# Fitting a minibinder to a recombinase's loops and helices

The surface this binder covered, on a recombinase from Gammaproteobacteria, combined an exposed stretch of loop backbone, a greasy patch between short helices, and a neighbouring loop carrying a tryptophan. Every structure and binding effect described here came from computation, with nothing measured.

Target sequence: MNKADKARFDALTDQGCIVCRLVLSVWTPPDIHHLRSGVGMGQRSGHERTIPLCHTHHQGQWGIHAMGTRAWEAHFGYSEERLLTITNALLRGEQCEA

Starting sequence of the 85-residue minibinder: MKFLSKKVMKNDEFKFYHNTYQKSKNIYLAELIIVPKSEEDKEKFKLINGEPKEIIIVEVTKEEDAEDPVLEEIQKFLIEYKKNQ

Backbone model:
């Protein structure tokens, strides 16, 4: 992992779970989730296609891995791609508060 | 009862602590402790062991099931807090 990837992941960790931020306005400690949408069988999701998700929203019973991407997006009202866009905007210091 | 884990969450007004305990086989307690940060908010909370806080306990049958109800209780608390502002 290069310096840019580590800097991104550190910044995502400081940002907190993007779902808790948007839905609850609460910081929760996140894991780094590599987007599953837009990836073919070739497994090409890179380190730039990552968003911060707490355990509940990542691997818990209401997490994207437990629910599956389509059900998860329907439940929370955000696509992975939209969450990635918001995440990146926040990293750039933009005011993208939902 | 056996302590298993502690997780810290927060916003501008509160710290939230999620402690998980195993009460017995297949019975776990998720303890949510809500701690106000400002002196103004502290005055509105009851003192528990001399400290202003609120404690909410949820029982689950699997350790991994504890987090969702804790987040739900945080959401309910924050909705009620905003009504009283």

In the starting model, the binder's first strand ran along a target loop, with K7 on target P29, M9 on T28 and K10 on W27. Its second helix placed E67 on target T56, D68 on W62, L71 against C20, L24 and T56, and Q75 on L24. Each candidate changed the binder and was compared with the parent sequence, meaning the best design up to that point.

## The strand edge and the helix

The first candidate carried K10V, and the predicted verdict was an impaired binder. K10 had paired backbone to backbone with target W27 while also lying against it. With valine, no reliable bound arrangement emerged, perhaps because a short, branched side chain could not cover the tryptophan as lysine's long stem did.

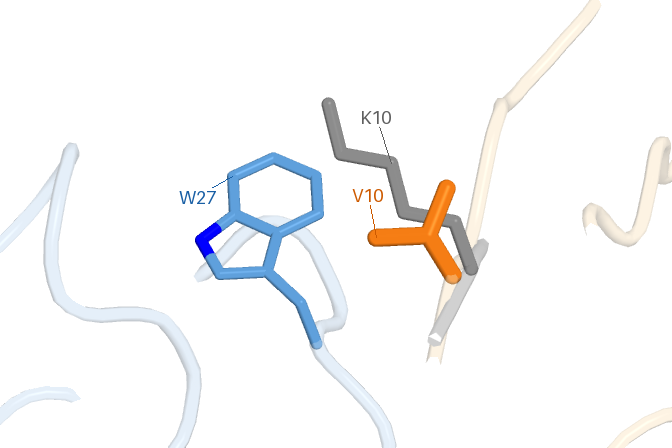
K10V beside target W27, with the old side chain in gray, the new one in orange and the target in blue. Here and below, any dashes link polar atoms that lie close in one sampled model; the text counts only contacts that most of the models share.

With D65E present, the binder's hold was expected to stay about the same. D65 had only grazed target Q61, and the longer glutamate found no lasting partner, suggesting that this position contributed little.

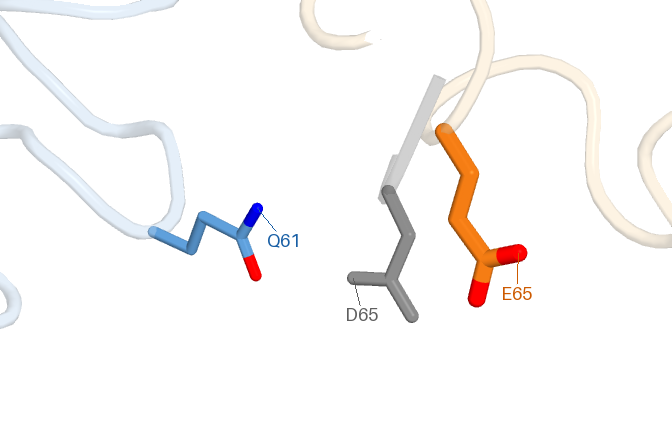
D65E near target Q61.

As for K10R, E67F and D68E, the binder ended up binding worse in the model. R10 kept lysine's contacts with target W27. F67 traded hydrogen bonds to target T56 for packing on T28, C54 and T56, while E68 lay against T56, Q61 and W62 without aspartate's hydrogen bond to W62. Binder K7 also left target P29. The added packing may not have repaid these losses.

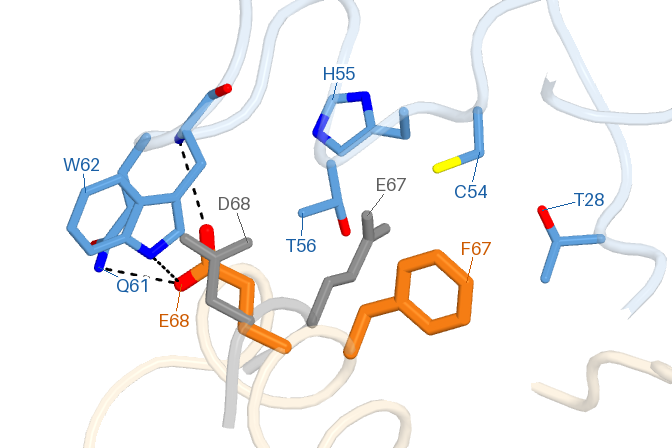
D68E and E67F among target T28, C54, H55, T56, Q61 and W62.

## The patch under binder L71

Together, M9I, D68I and L71I pushed predicted binding sharply downward, leaving no trustworthy complex. The original residues had rested on target T28, on W62 and on the C20/L24/T56 patch, respectively. Isoleucine is greasy too, but it branches close to the backbone and may have fitted these sites poorly.

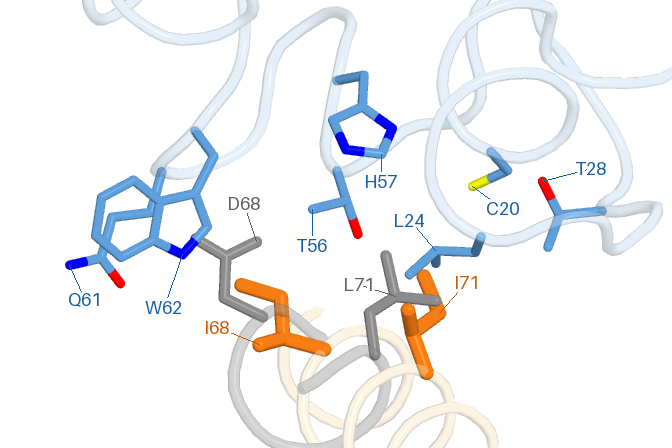
L71I and D68I with target C20, L24, T56, Q61 and W62.

The model's answer for K7E, F16W and L71R was severely impaired binding, again without a dependable pose. K7E reversed a charge beside target P29, and F16W enlarged a residue that had merely brushed V26. L71R put a charge where leucine had met the greasy patch, a plausible culprit, though not one tested alone.

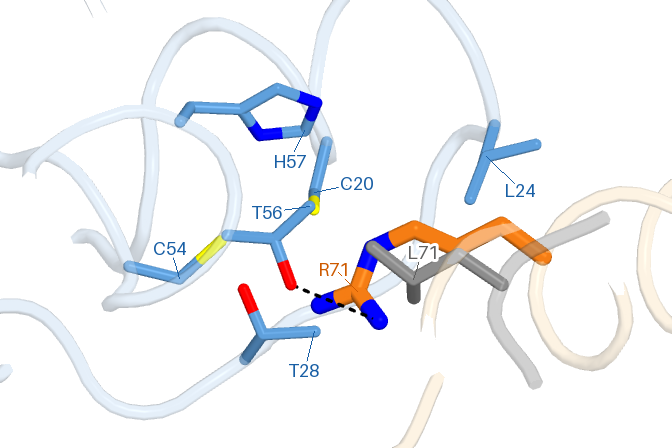
L71R facing target C20, L24 and T56.

The binder bearing D65N, E67A and L71W was predicted to engage far less tightly than the parent sequence, and could not be placed with confidence. Position 65 was peripheral, but alanine removed the side chain that hydrogen-bonded to target T56, and tryptophan may have been too large for leucine's seat.

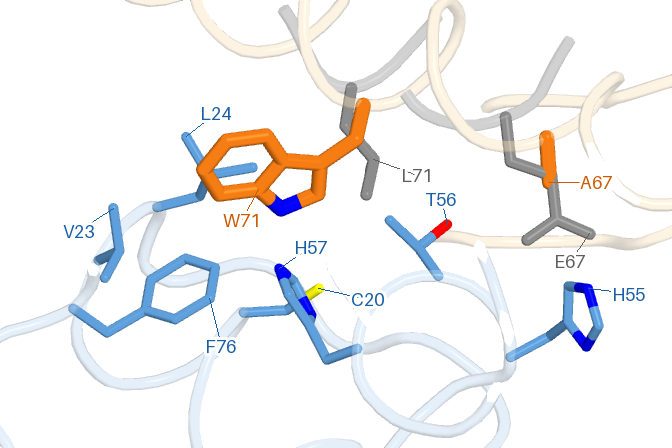
L71W and E67A near target C20, L24, H55 and T56.

For D65S, L71F and Q75P, the computed verdict was a badly impaired binder with no convincing pose. Besides trimming the marginal D65, this candidate put a rigid ring on the greasy patch and a proline where Q75 had touched target L24. Proline lacks the backbone hydrogen a helix needs, so it may have distorted this one.

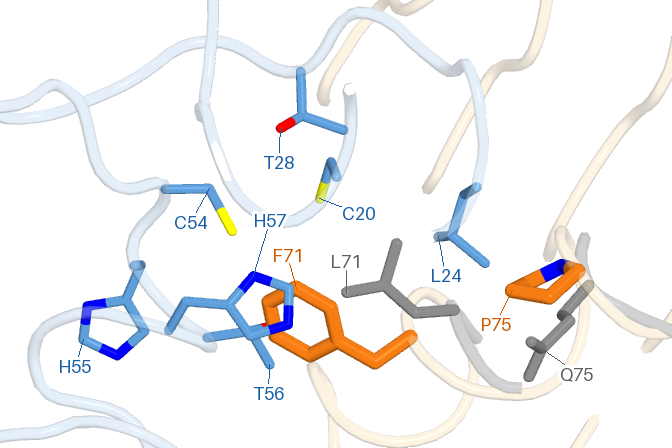
L71F and Q75P, laid onto the earlier design's pose, near target C20, L24 and T56.

With M9S, E67R and L71F in place, the hold was expected to loosen greatly, and the placement was again uncertain. Serine shortened the side chain on target T28, and arginine reversed the charge beside T56. Phenylalanine at 71 had now fared poorly in two combinations, which cast suspicion on it without isolating it.

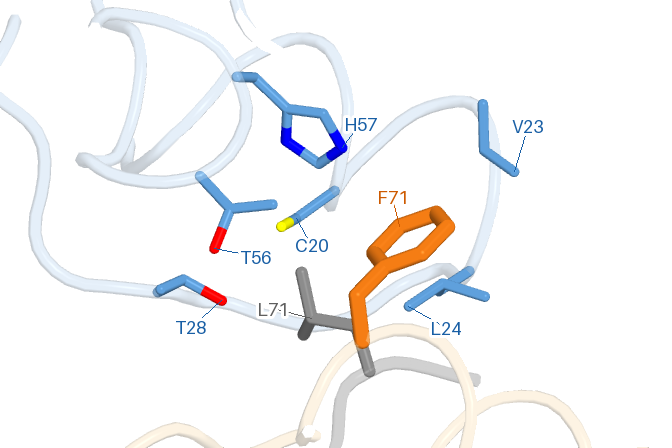
L71F beside target C20, V23, L24 and T56.

## The helix beside target W62

As for D65N, D68N and L78I, modelled binding ended up about where it had been. N68 preserved both the hydrogen bond and the packing with target W62, so a negative charge seemed unnecessary there. N65 still just skimmed target Q61, as I78 did L24 and V26.

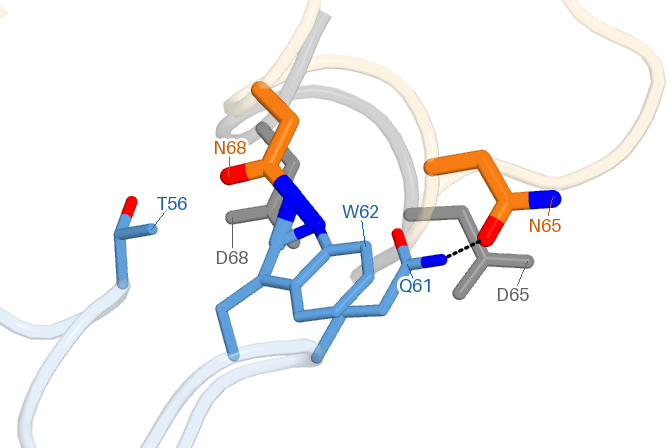
D68N and D65N near target T56, Q61 and W62.

The combination of V8W, D68L and Q75V drove predicted binding steeply down and yielded no credible complex. It added bulk where V8 had brushed target W27 and P29, removed the polar group beside W62, and put a weaker helix former against L24. Any of these could have contributed.

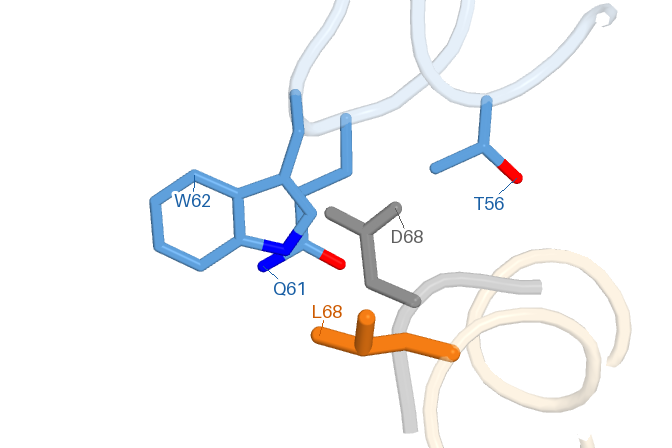
D68L beside target T56, Q61 and W62.

For D68M alone, the model returned essentially unaltered binding. Methionine gave up the hydrogen bond to target W62 but still lay against it. That bond therefore looked dispensable, at least when a flexible side chain maintained the contact. The starting design remained the parent sequence.

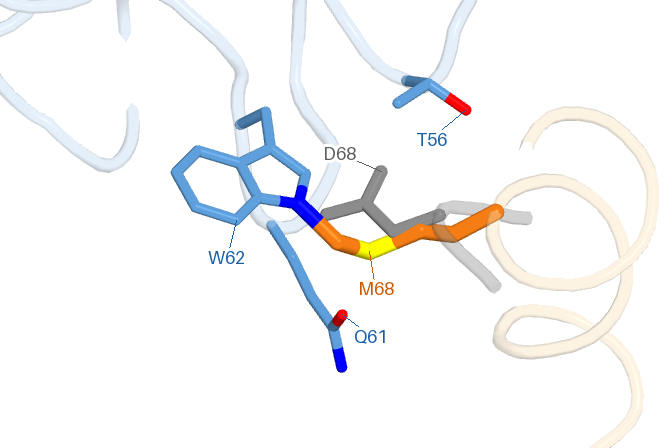
D68M beside target T56, Q61 and W62.

## Around target W27 and H55

The binder bearing K10A was expected to engage less tightly than the parent sequence. Alanine kept the backbone hydrogen bond to target W27 but no longer packed against it. Elsewhere, binder N11 reached target V26, E67 lost its hydrogen bonds to T56, and D68 gained packing on T56 and a hydrogen bond to the Q61 backbone.

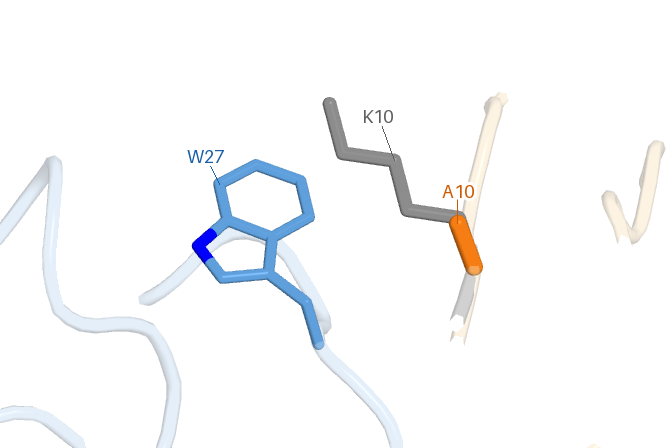
K10A beside target W27.

For K10Y, the predicted verdict was an improved binder, and it became the parent sequence. Tyrosine retained both the backbone bond and the packing with target W27. Binder E67 and D68 rearranged just as they had with alanine, so that shift alone could not explain the gain. More likely, a broad aromatic ring suited the tryptophan better than lysine's narrow stem.

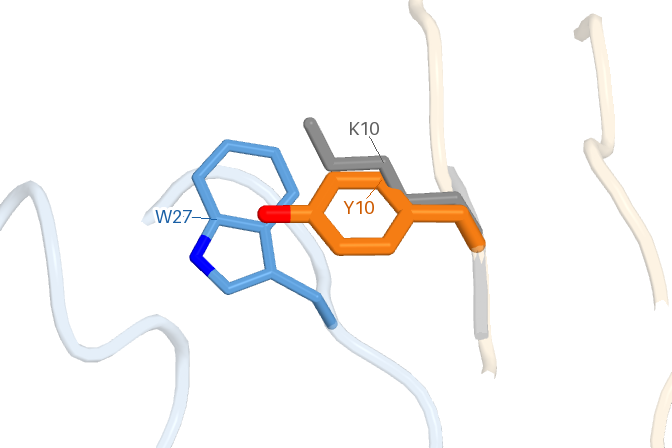
K10Y beside target W27.

With V8L, E67H and E72L added, the hold was expected to tighten, and all three were carried forward. L8 still only grazed target W27 and P29, H67 rested on H55 as E67 had in the parent sequence, and L72 lost glutamate's faint touch on W62. Binder L71 regained packing on target L24. The helix may have seated better, but the contacts singled out no one change.

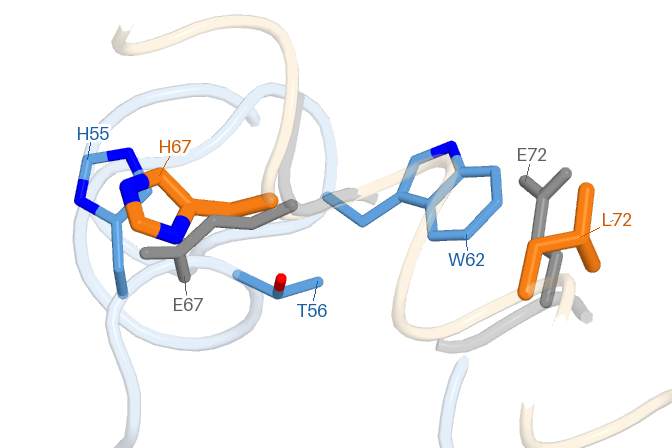
E67H and E72L near target H55, T56 and W62.

As for Y10S, the binder came out worse in the prediction. Like alanine, serine kept the backbone bond to target W27 and lost the packing, reinforcing the inference that this position needed a side chain large enough to cover the tryptophan.

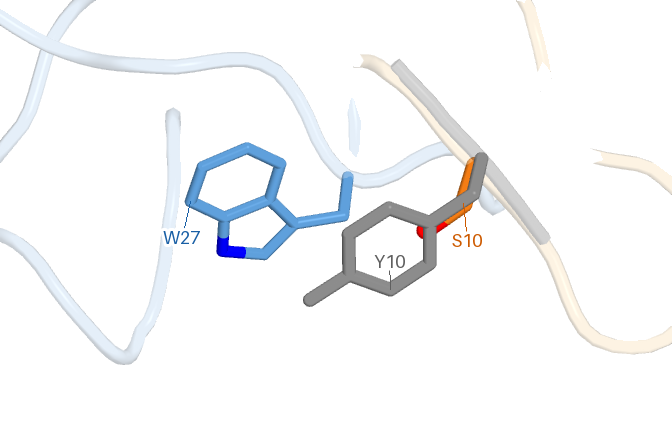
Y10S beside target W27.

## Around target L24 and T28

Together, H67N, L71N and Q75V sent computed binding far downward, with no reliable pose. The changes removed the ring on target H55, put a polar amide on the C20/L24/T56 patch, and shortened the side chain on L24. Burying an amide without hydrogen-bond partners is costly, which could explain part of the drop.

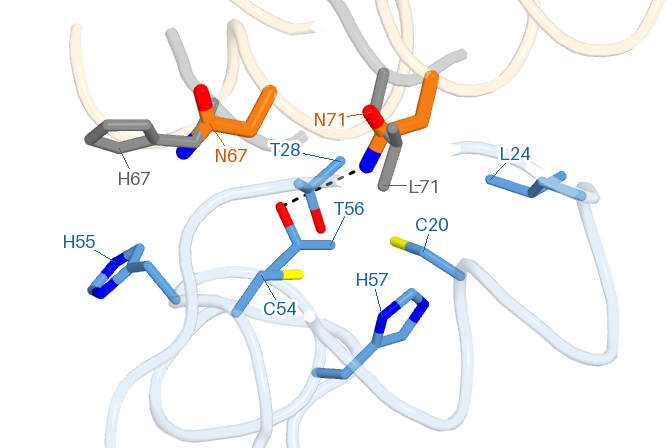
L71N and H67N near target C20, L24, H55 and T56.

The model's answer for M9F was greatly impaired binding. Phenylalanine kept methionine's contact with target T28 and extended to P29, while binder K7 lost its own contact with P29. The stiff ring may have crowded its neighbour, though that small exchange hardly explained so large a fall.

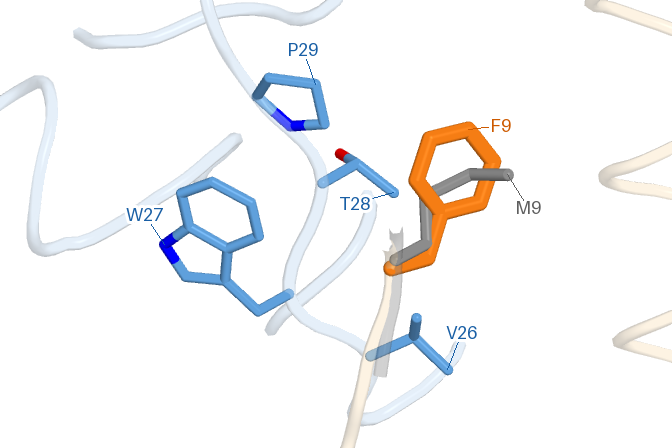
M9F against target V26, W27, T28 and P29.

The binder bearing F14H, K82R and K83A was predicted to engage more tightly than the parent sequence, and replaced it. Positions 14 and 83 had no lasting target contact before or after. Where K82 had also lacked one, R82 hydrogen-bonded to the backbone of target L24, and binder L72 now packed on W62. Arginine's reach to a backbone carbonyl was a plausible source of the gain, but it was never tested alone.

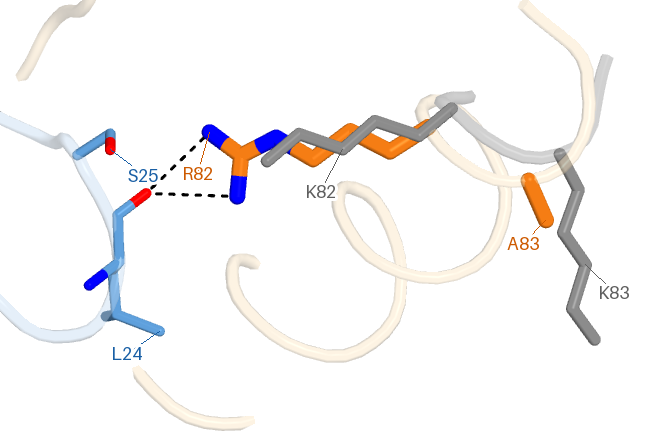
K82R and K83A near target L24 and S25.

## What this target wants

That last candidate was the best overall, carrying V8L, K10Y, F14H, E67H, E72L, K82R and K83A. Its predicted binding was far better than the starting design's, and its interface was modelled with confidence.

Final sequence: MKFLSKKLMYNDEHKFYHNTYQKSKNIYLAELIIVPKSEEDKEKFKLINGEPKEIIIVEVTKEEDAHDPVLLEIQKFLIEYRANQ

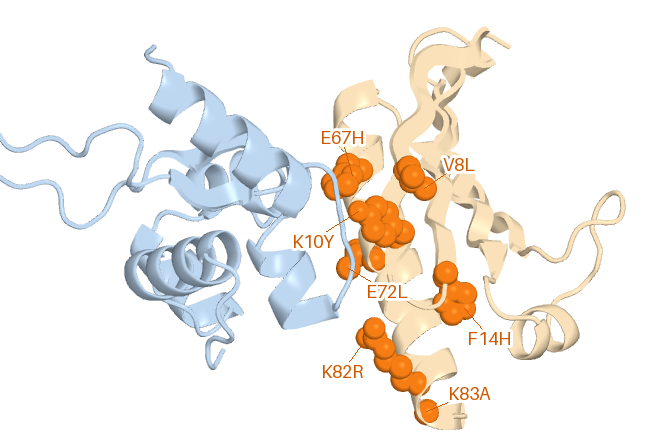
The final complex, with the target in pale blue, the binder in pale orange and the changed side chains as orange spheres.

On the binder's strand, the predictions favored backbone pairing with target W27 and a tyrosine at position 10 to cover it, with flexible M9 on T28 and K7 on P29. They disfavored valine, alanine or serine at 10 and phenylalanine at 9.

On the helix, they favored keeping L71 on target C20, L24 and T56, with Q75 alongside on L24. Every candidate replacing either fared far worse, although always with other changes present. In the final model, H67 packed on target H55 and hydrogen-bonded to T56, while D68 hydrogen-bonded to T56 and the Q61 backbone and shared W62 with L72. Position 68 had also tolerated asparagine or methionine, and 65 appeared to matter little.

The predicted recipe was thus an aromatic on target W27, a leucine on the greasy patch, polar groups around T56 and an arginine at 82 reaching the L24 backbone, with proline kept out of the helix and charge or extra bulk kept away from position 71.